# Side-chain replacements in a nanobody designed against ElaA

The starting design is a 119-residue nanobody that sets all three of its binding loops (CDRs) against strands and loops of the Escherichia coli protein ElaA.

Starting nanobody: QWQLVESGGGLVQAGGSLRLSCTASGFKVGYFVIGWYRQTAGNEREWVAFIRRGGITKYADSVKGRFTISRDNAKNTVYLQMNSLKPEDTAVYYCATRLPRGDRLREYWGQGTPVTVSS

Target sequence: MIEWQDLHHSELSVSQLYALLQLRCAVFVVEQNCPYQDIDGDDLTGDNRHILGWKNDELVAYARILKSDDDLEPVVIGRVIVSEALRGEKVGQQLMSKTLETCTHHWPDKPVYLGAQAHLQNFYQSFGFIPVTEVYEEDGIPHIGMAREVIQA

Backbone model:
């Protein structure tokens, strides 16, 4: 069973922060063979939140939620990870459900946006995201911008 | 790749009208906040109006009742109808938005369209 945590950035312990950064580095930099600055300065600011999924004391799922102080800015989900060993076990559906519950709880009147890898478009559409940009290349991988309207407004 | 292009600016007498257009490429305007801003020489850009999802609009007090922002999703275009123009409305007018690209919001601005209101 996955144990889920929904943490404001100020609630992260050093161990939790290290674990999520280690997982992001392993997936986005090493596994994807893409040198870029994954630690971008947005992890510990604003109202940003972190969704952590644990199995047997190992971090196996993660997402980052960005929200600035600007009332006109949307909520942005990024850094969505499910560990390689758990891909195809519906852990991604659980992660997205928990992440969207957090967005709805804290920002019920704000739209939610993400830049999806284009091959995952159908997955995000199952949560009510729709394409709102043309396909674009990011770090050598096709992406599409997707938005989700306020659901319980 | 993703662009905003303004048009419709020009010279007009006080009390006249102009309609500005902001046409987007690469993204659908109906899902984002699109704002109009204006700038006089030597000053910072001033917010004028925005339109957001659902067609919800807001205006700066200085233009309320005179300016109307609207959207045509089929043309991917946002308009600013400017009526009862005053010399104080003389400025370069810009449209702008913030969009997610990757997992970050990025700011996009048009090149601007100059408006001159003569007395």
């Amino acid at each position: 069973m996955i144990e889920w945590q929904d943490l404001h950035h100020s609630e992260l312990s050093v161990s939790q922060l290290y674990a999520l950064l280690q997982l992001r580095c392993a997936v986005f930099v090493v596994e994807q063979n893409c040198p870029y600055q994954d630690i971008d300065g947005d992890d510990l600011t604003g109202d940003n939140r972190h969704i952590l999924g644990w199995k047997n004391d190992e971090l196996v799922a993660y997402a980052r939620i960005l929200k600035s102080d600007d009332d006109l800015e949307p909520v942005v989900i990024g850094r969505v990870i499910v560990s390689e060993a758990l891909r195809g076990e519906k852990v991604g559906q659980q992660l997205m459900s928990k992440t969207l519950e957090t967005c709805t709880h804290h920002w019920p009147d704000k739209p939610v946006y993400l830049g999806a890898q284009a091959h995952l478009q159908n997955f995000y559409q199952s949560f009510g995201f729709i394409p709102v940009t043309e396909v674009y290349e990011e770090d050598g991988i096709p992406h599409i911008g997707m938005a989700r309207e306020v659901i319980q407004a | 790749q993703w662009q905003l292009v303004e048009s419709g600016g020009g010279l007009v007498q006080a009390g006249g009208s102009l309609r500005l257009s902001c046409t987007a490429s690469g993204f659908k305007v109906g899902y984002f906040v699109i704002g109009w801003y204006r700038q006089t020489a030597g000053n910072e850009r001033e917010w004028v109006a925005f339109i957001r999802r659902g067609g919800i609009t807001k205006y700066a007090d200085s233009v309320k009742g005179r300016f109307t922002i609207s959207r045509d999703n089929a043309k991917n275009t946002v308009y600013l109808q400017m009526n009862s123009l005053k010399p104080e409305d003389t400025a370069v007018y810009y449209c702008a938005t913030r969009l997610p690209r990757g997992d970050r919001l990025r700011e996009y601005w048009g090149q601007g369209t100059p408006v001159t209101v003569s007395s």

Numbering is sequential along each chain and follows no antibody scheme. Every structure, and every gain, loss or lack of change, is a computational estimate rather than a measurement.

In CDR1, G26 and K28 form backbone hydrogen bonds with target E134 and V132, while Y31 and F32 cover a patch made of target Y113, I130 and V132. In CDR2, F50 rests on target L72 and R53 pairs with target E149. CDR3 is highly charged: R98 pairs with target E73, R101 and R106 with target E138, and D103 with target R64 and R79.

Each variant is made from the parent sequence, meaning the best design so far. Replacements always refer to the nanobody, and ElaA residues are marked as the target's.

1. Y31K/R101H/R104Y gives a large predicted loss. It removes the CDR1 ring covering target I130 and V132, the CDR3 arginine paired with target E138, and another arginine near target D40. The variant cannot be placed reliably on the target, so contacts cannot show which replacement is responsible. The starting design remains the parent sequence.

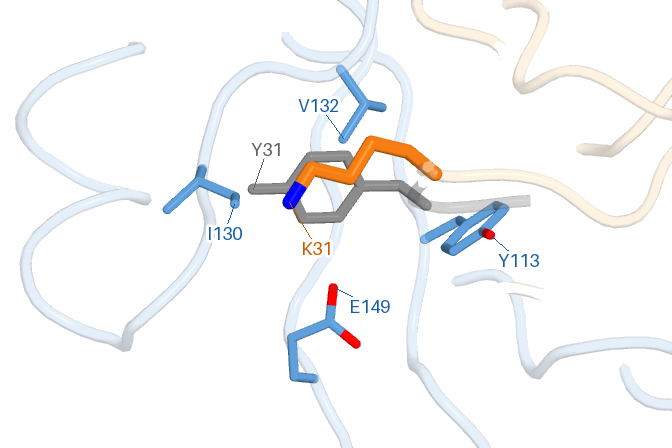
Y31K near target Y113, I130, V132 and E149, with the old side chain in gray, the new one in orange and target residues in blue. Each close-up shows one of several predicted models, with close polar atoms joined by dashes; a bond that most other predictions lack is treated as absent in the text.

2. R106Q is expected to leave affinity about the same and is not kept. Glutamine gives up this CDR3 position's salt bridge to target E138 and finds no stable partner. R101 also loses its bridge to that glutamate. These charge pairs may contribute little, or new contacts from Q1 and R52 may compensate.

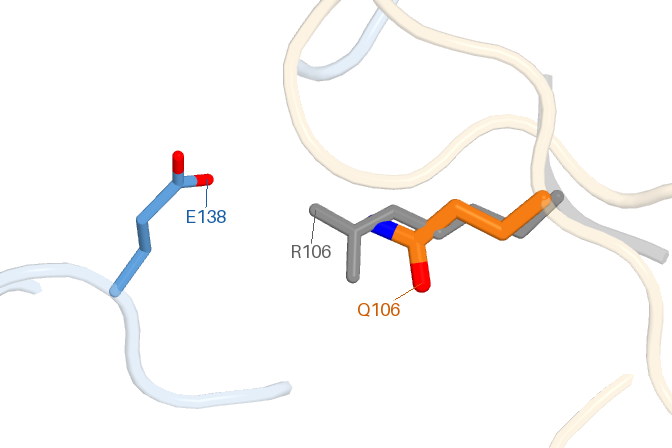
R106Q beside target E138.

3. G102Q brings a predicted gain and enters the parent sequence. Glycine in this CDR3 position bonds through its backbone to target G115 and Y136. With glutamine, the backbone bonds to target R79 and E138 instead, while the side chain lies against target E138 and hydrogen-bonds to target D139. Neighbouring D103 loses its bridge to target R64 but also escapes the like charge of target D40. Both the added polar contact and the resettled loop plausibly help.

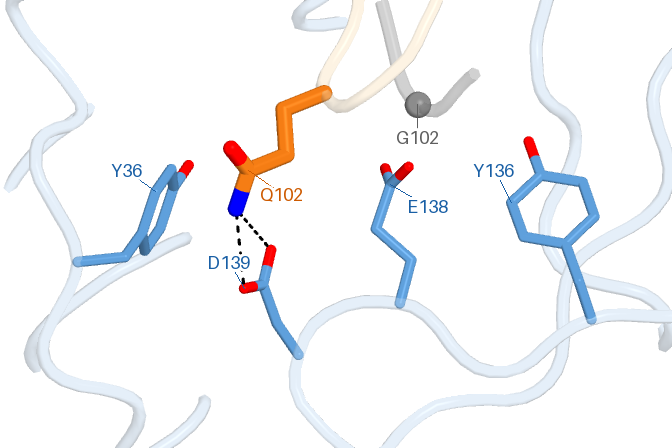
G102Q among target Y36, Y136, E138 and D139.

4. K28L/Y31L/Q102H is expected to reduce affinity sharply and is discarded. L28 preserves the backbone bond and packing with target V132, and H102 preserves the glutamine's hydrogen bonds. L31 still touches target V132 but no longer reaches target I130 or E149. That reduced coverage is a reasonable suspect, although R101 also loses polar contacts and the replacements are not separated here.

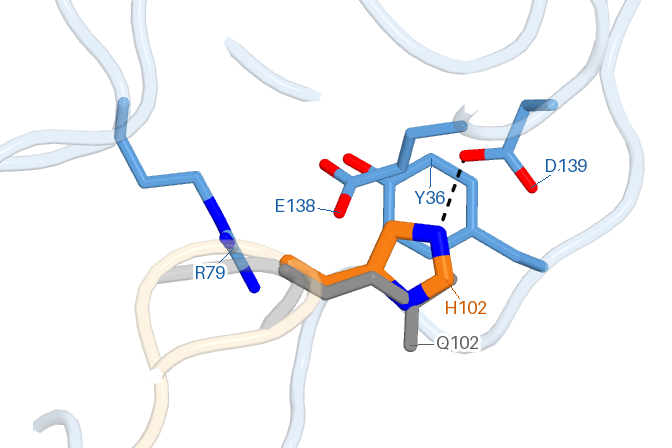
Q102H with target Y36, R79, E138 and D139.

5. With Y31L/P100Y/D103V, the predicted loss is large, and the parent sequence stands. No dependable binding geometry emerges. In chemical terms, valine cannot reproduce the salt bridge from D103 to target R79, tyrosine may crowd the proline's site on target V76 and Y113, and leucine removes the ring at position 31. Any of these could contribute.

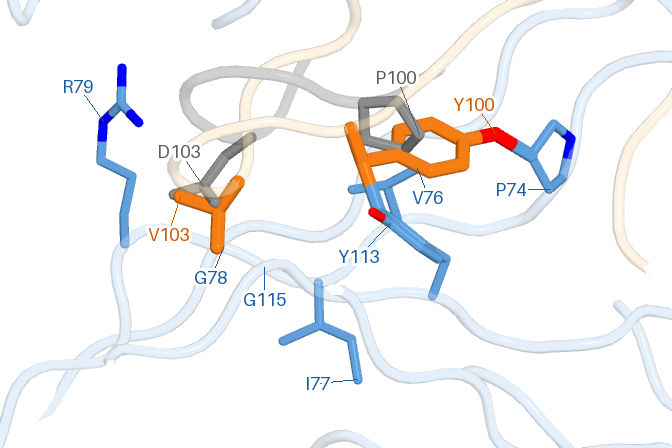
D103V and P100Y near target V76, G78, R79 and Y113.

6. D103E makes essentially no predicted difference and is not adopted. The longer acid keeps the salt bridge and hydrogen bond to target R79 and also reaches target R64 and V76. Meanwhile, Q102 loses its backbone bond to target R79. The site appears to accept either length of acidic side chain.

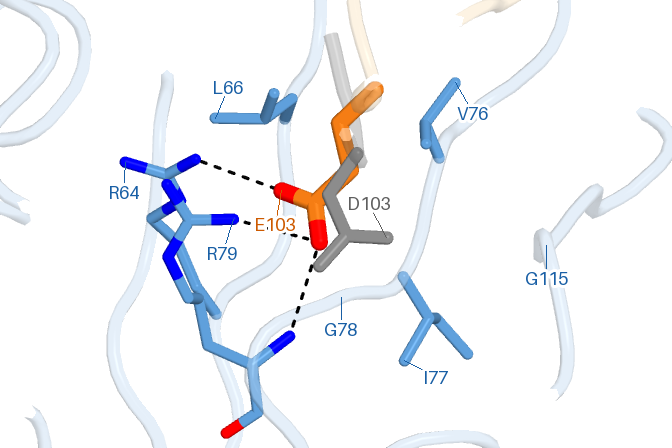
D103E with target R64, V76, G78 and R79.

7. L105I produces a predicted loss, so leucine stays. In CDR3, leucine lies across target E73, P74 and V76, whereas isoleucine misses the valine. The two side chains are equal in size, but isoleucine branches closer to the backbone, which probably suits this surface less well. R101 and Q102 each lose a hydrogen bond too, suggesting a disturbance along the loop.

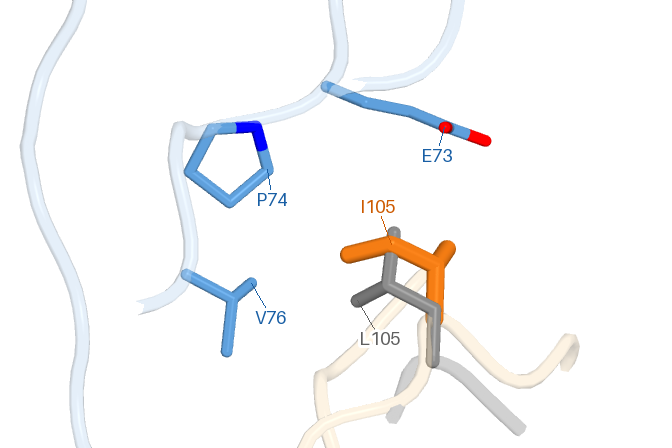
L105I against target E73, P74 and V76.

8. Y31I is expected to reduce affinity and is set aside. Isoleucine retains target V132 and E149 and adds target P111 and A147, but loses target I130. The bridge from R53 to target E149 also disappears. A flat aromatic ring may fit this patch better than a branched aliphatic group, even one with other neighbours to touch.

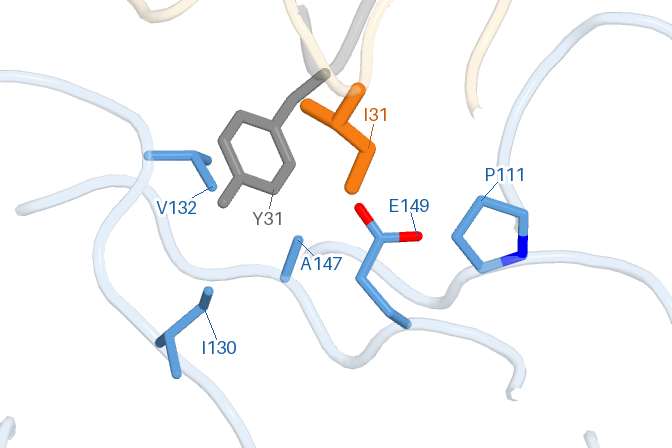
Y31I among target P111, I130, V132, A147 and E149.

9. For V33L/R101M/Q102W, a large predicted loss leaves the parent sequence unchanged. L33 in CDR1 settles on target L72, and W102 reaches target F28, Y36 and H143. However, the hydrogen bond to target D139 is gone, M101 only grazes the surface, and D103 again sits near the like charge of target D40. Accommodating tryptophan may displace the loop, though its effect is not isolated.

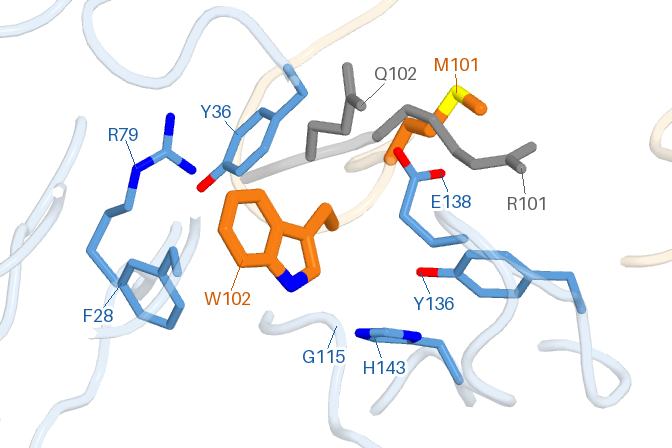
Q102W and R101M near target F28, Y36, Y136, E138 and H143.

10. R101W is predicted to be neutral and is not carried forward. Arginine's salt bridge to target E138 and hydrogen bond to the backbone of target E137 give way to ring packing against both residues, while contact with target Y136 persists. A positive charge therefore seems dispensable at position 101.

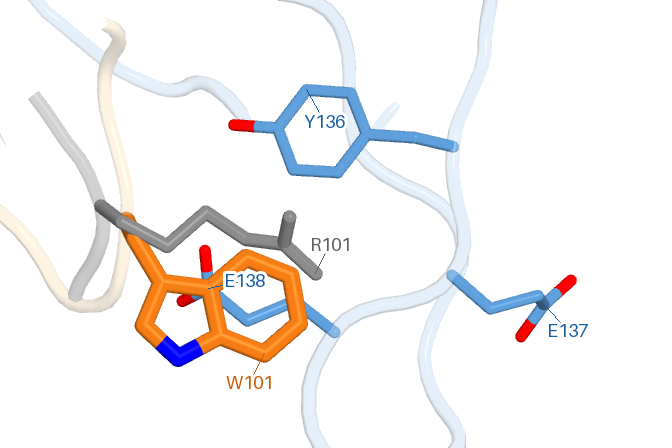
R101W alongside target Y136, E137 and E138.

11. R53Q/P100V/R101E is expected to enhance affinity, and all three replacements join the parent sequence. Q53 exchanges the bridge to target E149 for a hydrogen bond to target Y113. V100 occupies the proline's site on target V76 and Y113, while E101 makes almost no contact. Elsewhere, R104 gains a salt bridge to target D40. Releasing proline's backbone constraint might let CDR3 sit better, but the contacts single out no cause.

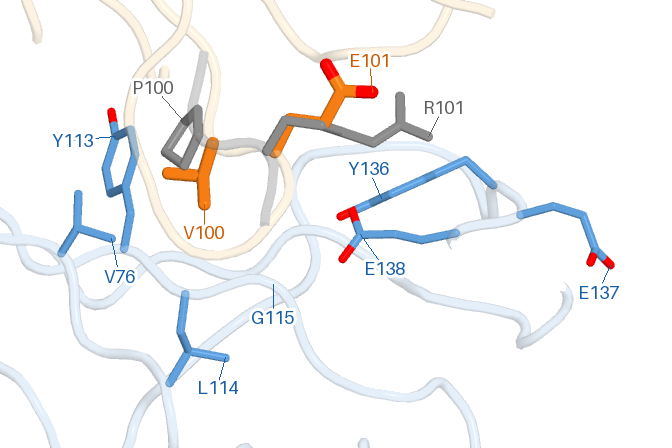
P100V and R101E with target V76, Y113, Y136 and E138.

12. Q53R, a return to the starting residue, leaves predicted affinity about level, so glutamine remains. Arginine keeps the hydrogen bond to target Y113 and recovers its contacts with target P111 and E149, while R104 loses its bridge to target D40. Since either residue serves, the previous variant's gain probably comes from P100V, R101E or both.

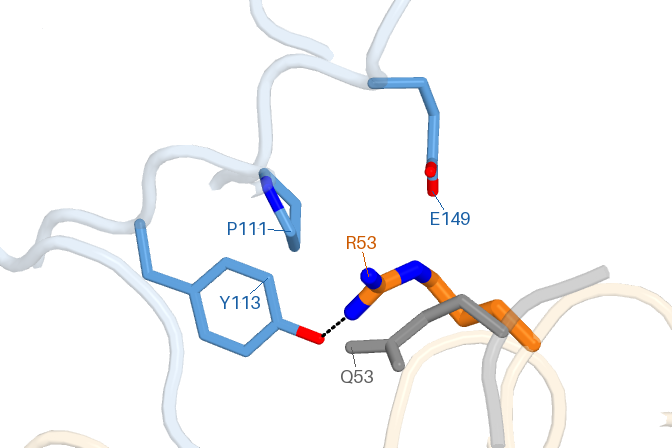
Q53R beside target P111, Y113 and E149.

13. A large predicted loss follows Y31N/Q53Y/L105M, and none is retained. N31 hydrogen-bonds to target E149 but leaves target I130 uncovered. Y53 trades the bond to target Y113 for one to the backbone of target D109, and M105 shifts from target E73 toward target Y113. The new hydrogen bonds may not repay the lost packing, since exposed polar groups already bond well to water.

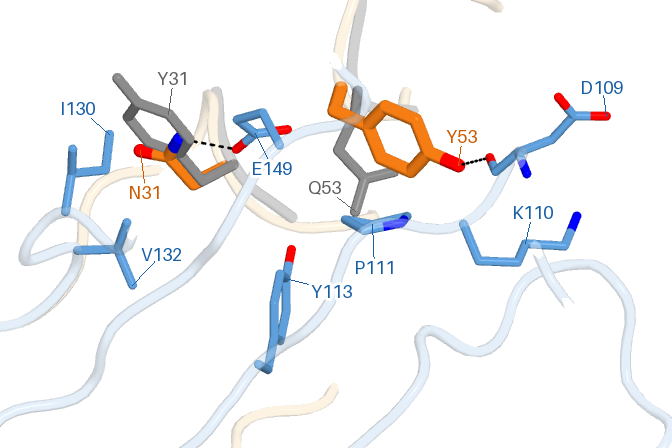
Y31N and Q53Y near target D109, P111, Y113, I130 and E149.

14. G26A/Y31V/D103Y is expected to reduce affinity greatly and is dropped. The modelled complex is too uncertain to interpret. Alanine could strain the backbone where G26 bonds to target E134, valine offers less surface than the Y31 ring, and tyrosine removes the negative charge facing target R79. Their separate costs are unknown.

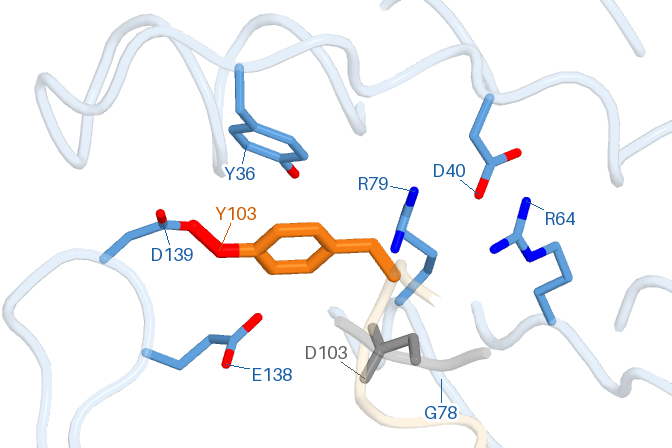
D103Y with target Y36, D40, R64, G78 and R79.

15. R98K yields a slight predicted gain and becomes part of the parent sequence. Like arginine, lysine in this CDR3 position forms salt bridges with target D70 and E73 and rests against the latter. Both suit this acidic loop, and the unchanged contacts do not explain the small preference.

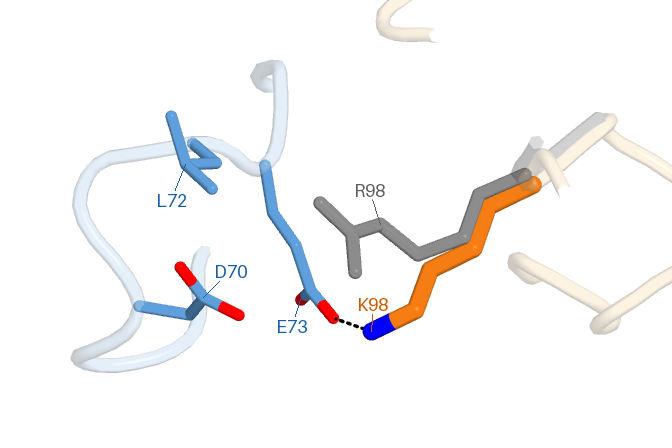
R98K facing target D70, L72 and E73.

16. Q53L/D103W/L105H carries a large predicted loss and is rejected. W103 touches a broad area, including target F28, Y36 and R79, but cannot form the aspartate's salt bridge. H105 leaves the patch at target E73, P74 and V76, and L53 cannot supply the glutamine's hydrogen bond to target Y113. The whole nanobody shifts, and Y31 loses its backbone bond to that tyrosine. The new packing seems a poor substitute for the original fit.

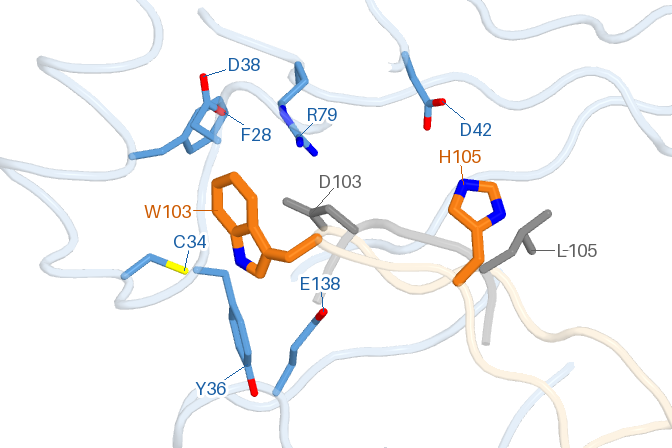
D103W and L105H near target F28, Y36, D42 and R79, with the old binder laid onto the new pose.

17. Q53R/K98R/Q102Y is expected to reduce affinity substantially, so the parent sequence holds. Y102 hydrogen-bonds to target E138 and D139, but its backbone no longer bonds to target R79 and E138. Y31 also loses its backbone bond to target Y113. The exchanges at 53 and 98 each have little effect alone, which points toward the tyrosine, although a combined effect remains possible.

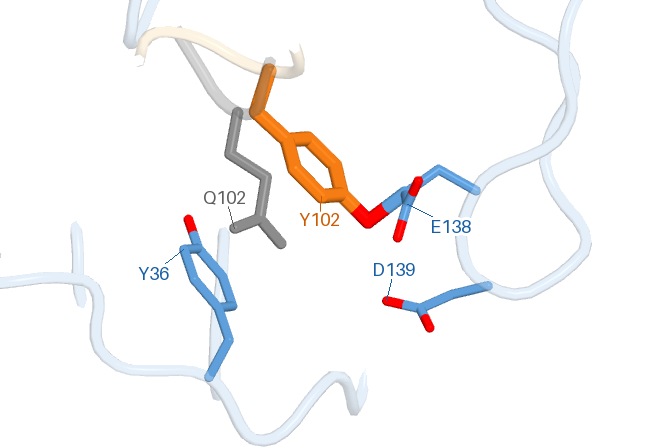
Q102Y beside target Y36, E138 and D139.

18. Q102H alone causes no appreciable predicted change, and glutamine is kept. Histidine maintains the backbone bonds to target R79 and E138 and the hydrogen bond to target D139, apparently filling the same role. This suggests that the loss in variant 4 owes more to its CDR1 replacements, although the parent sequence differs between the two.

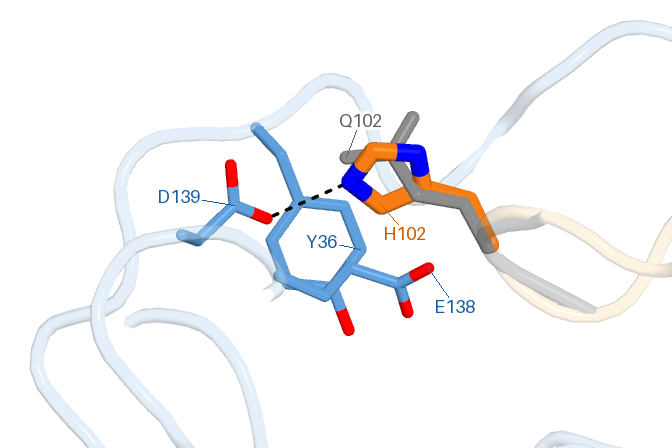
Q102H among target Y36, E138 and D139.

The best design overall is variant 15, which carries R53Q/R98K/P100V/R101E/G102Q. It shows a large predicted gain over the start, and its interface is modelled with confidence.

Final nanobody: QWQLVESGGGLVQAGGSLRLSCTASGFKVGYFVIGWYRQTAGNEREWVAFIRQGGITKYADSVKGRFTISRDNAKNTVYLQMNSLKPEDTAVYYCATKLVEQDRLREYWGQGTPVTVSS

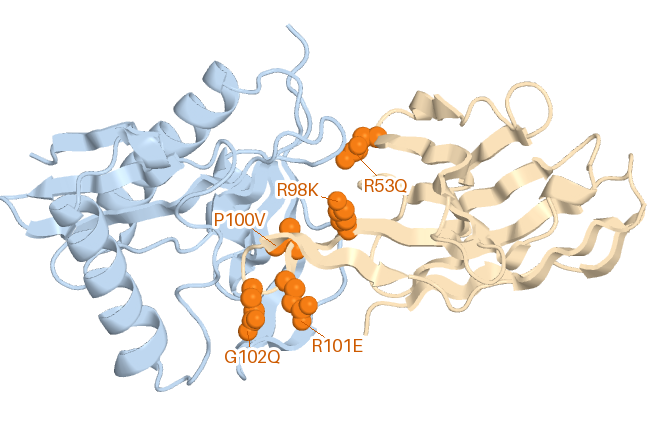
The final complex, with ElaA in pale blue, the nanobody in pale orange and side chains that differ from the start as orange spheres.

Against ElaA, the predictions favor a binder that combines well-fitted packing with specifically placed polar groups. CDR1 lies along target V132 to E134 through the backbones of G26 and K28, supported by the rings of F27, F32 and framework W2. Tyrosine is preferred at 31, where it covers target I130 and V132. Every variant that replaces it shows a predicted loss, although only isoleucine is tested alone.

In CDR3, the predictions favor lysine or arginine at 98, facing target D70 and E73, and valine at 100 together with glutamate at 101. Position 102 suits glutamine or histidine, which reach target D139 while preserving the loop's backbone bonds. Position 103 suits either acid opposite target R79, and 105 suits leucine against target P74 and V76. There is more freedom at CDR2 position 53, which accepts glutamine or arginine, and the arginines at 101 and 106 appear dispensable.

The predictions argue against isoleucine at 31 or 105. On the less direct evidence of combined replacements, they also argue against tyrosine or tryptophan at 102 and against removing the acid at 103. A bulky side chain that touches more of ElaA is not expected to help if it disturbs how the loops already sit.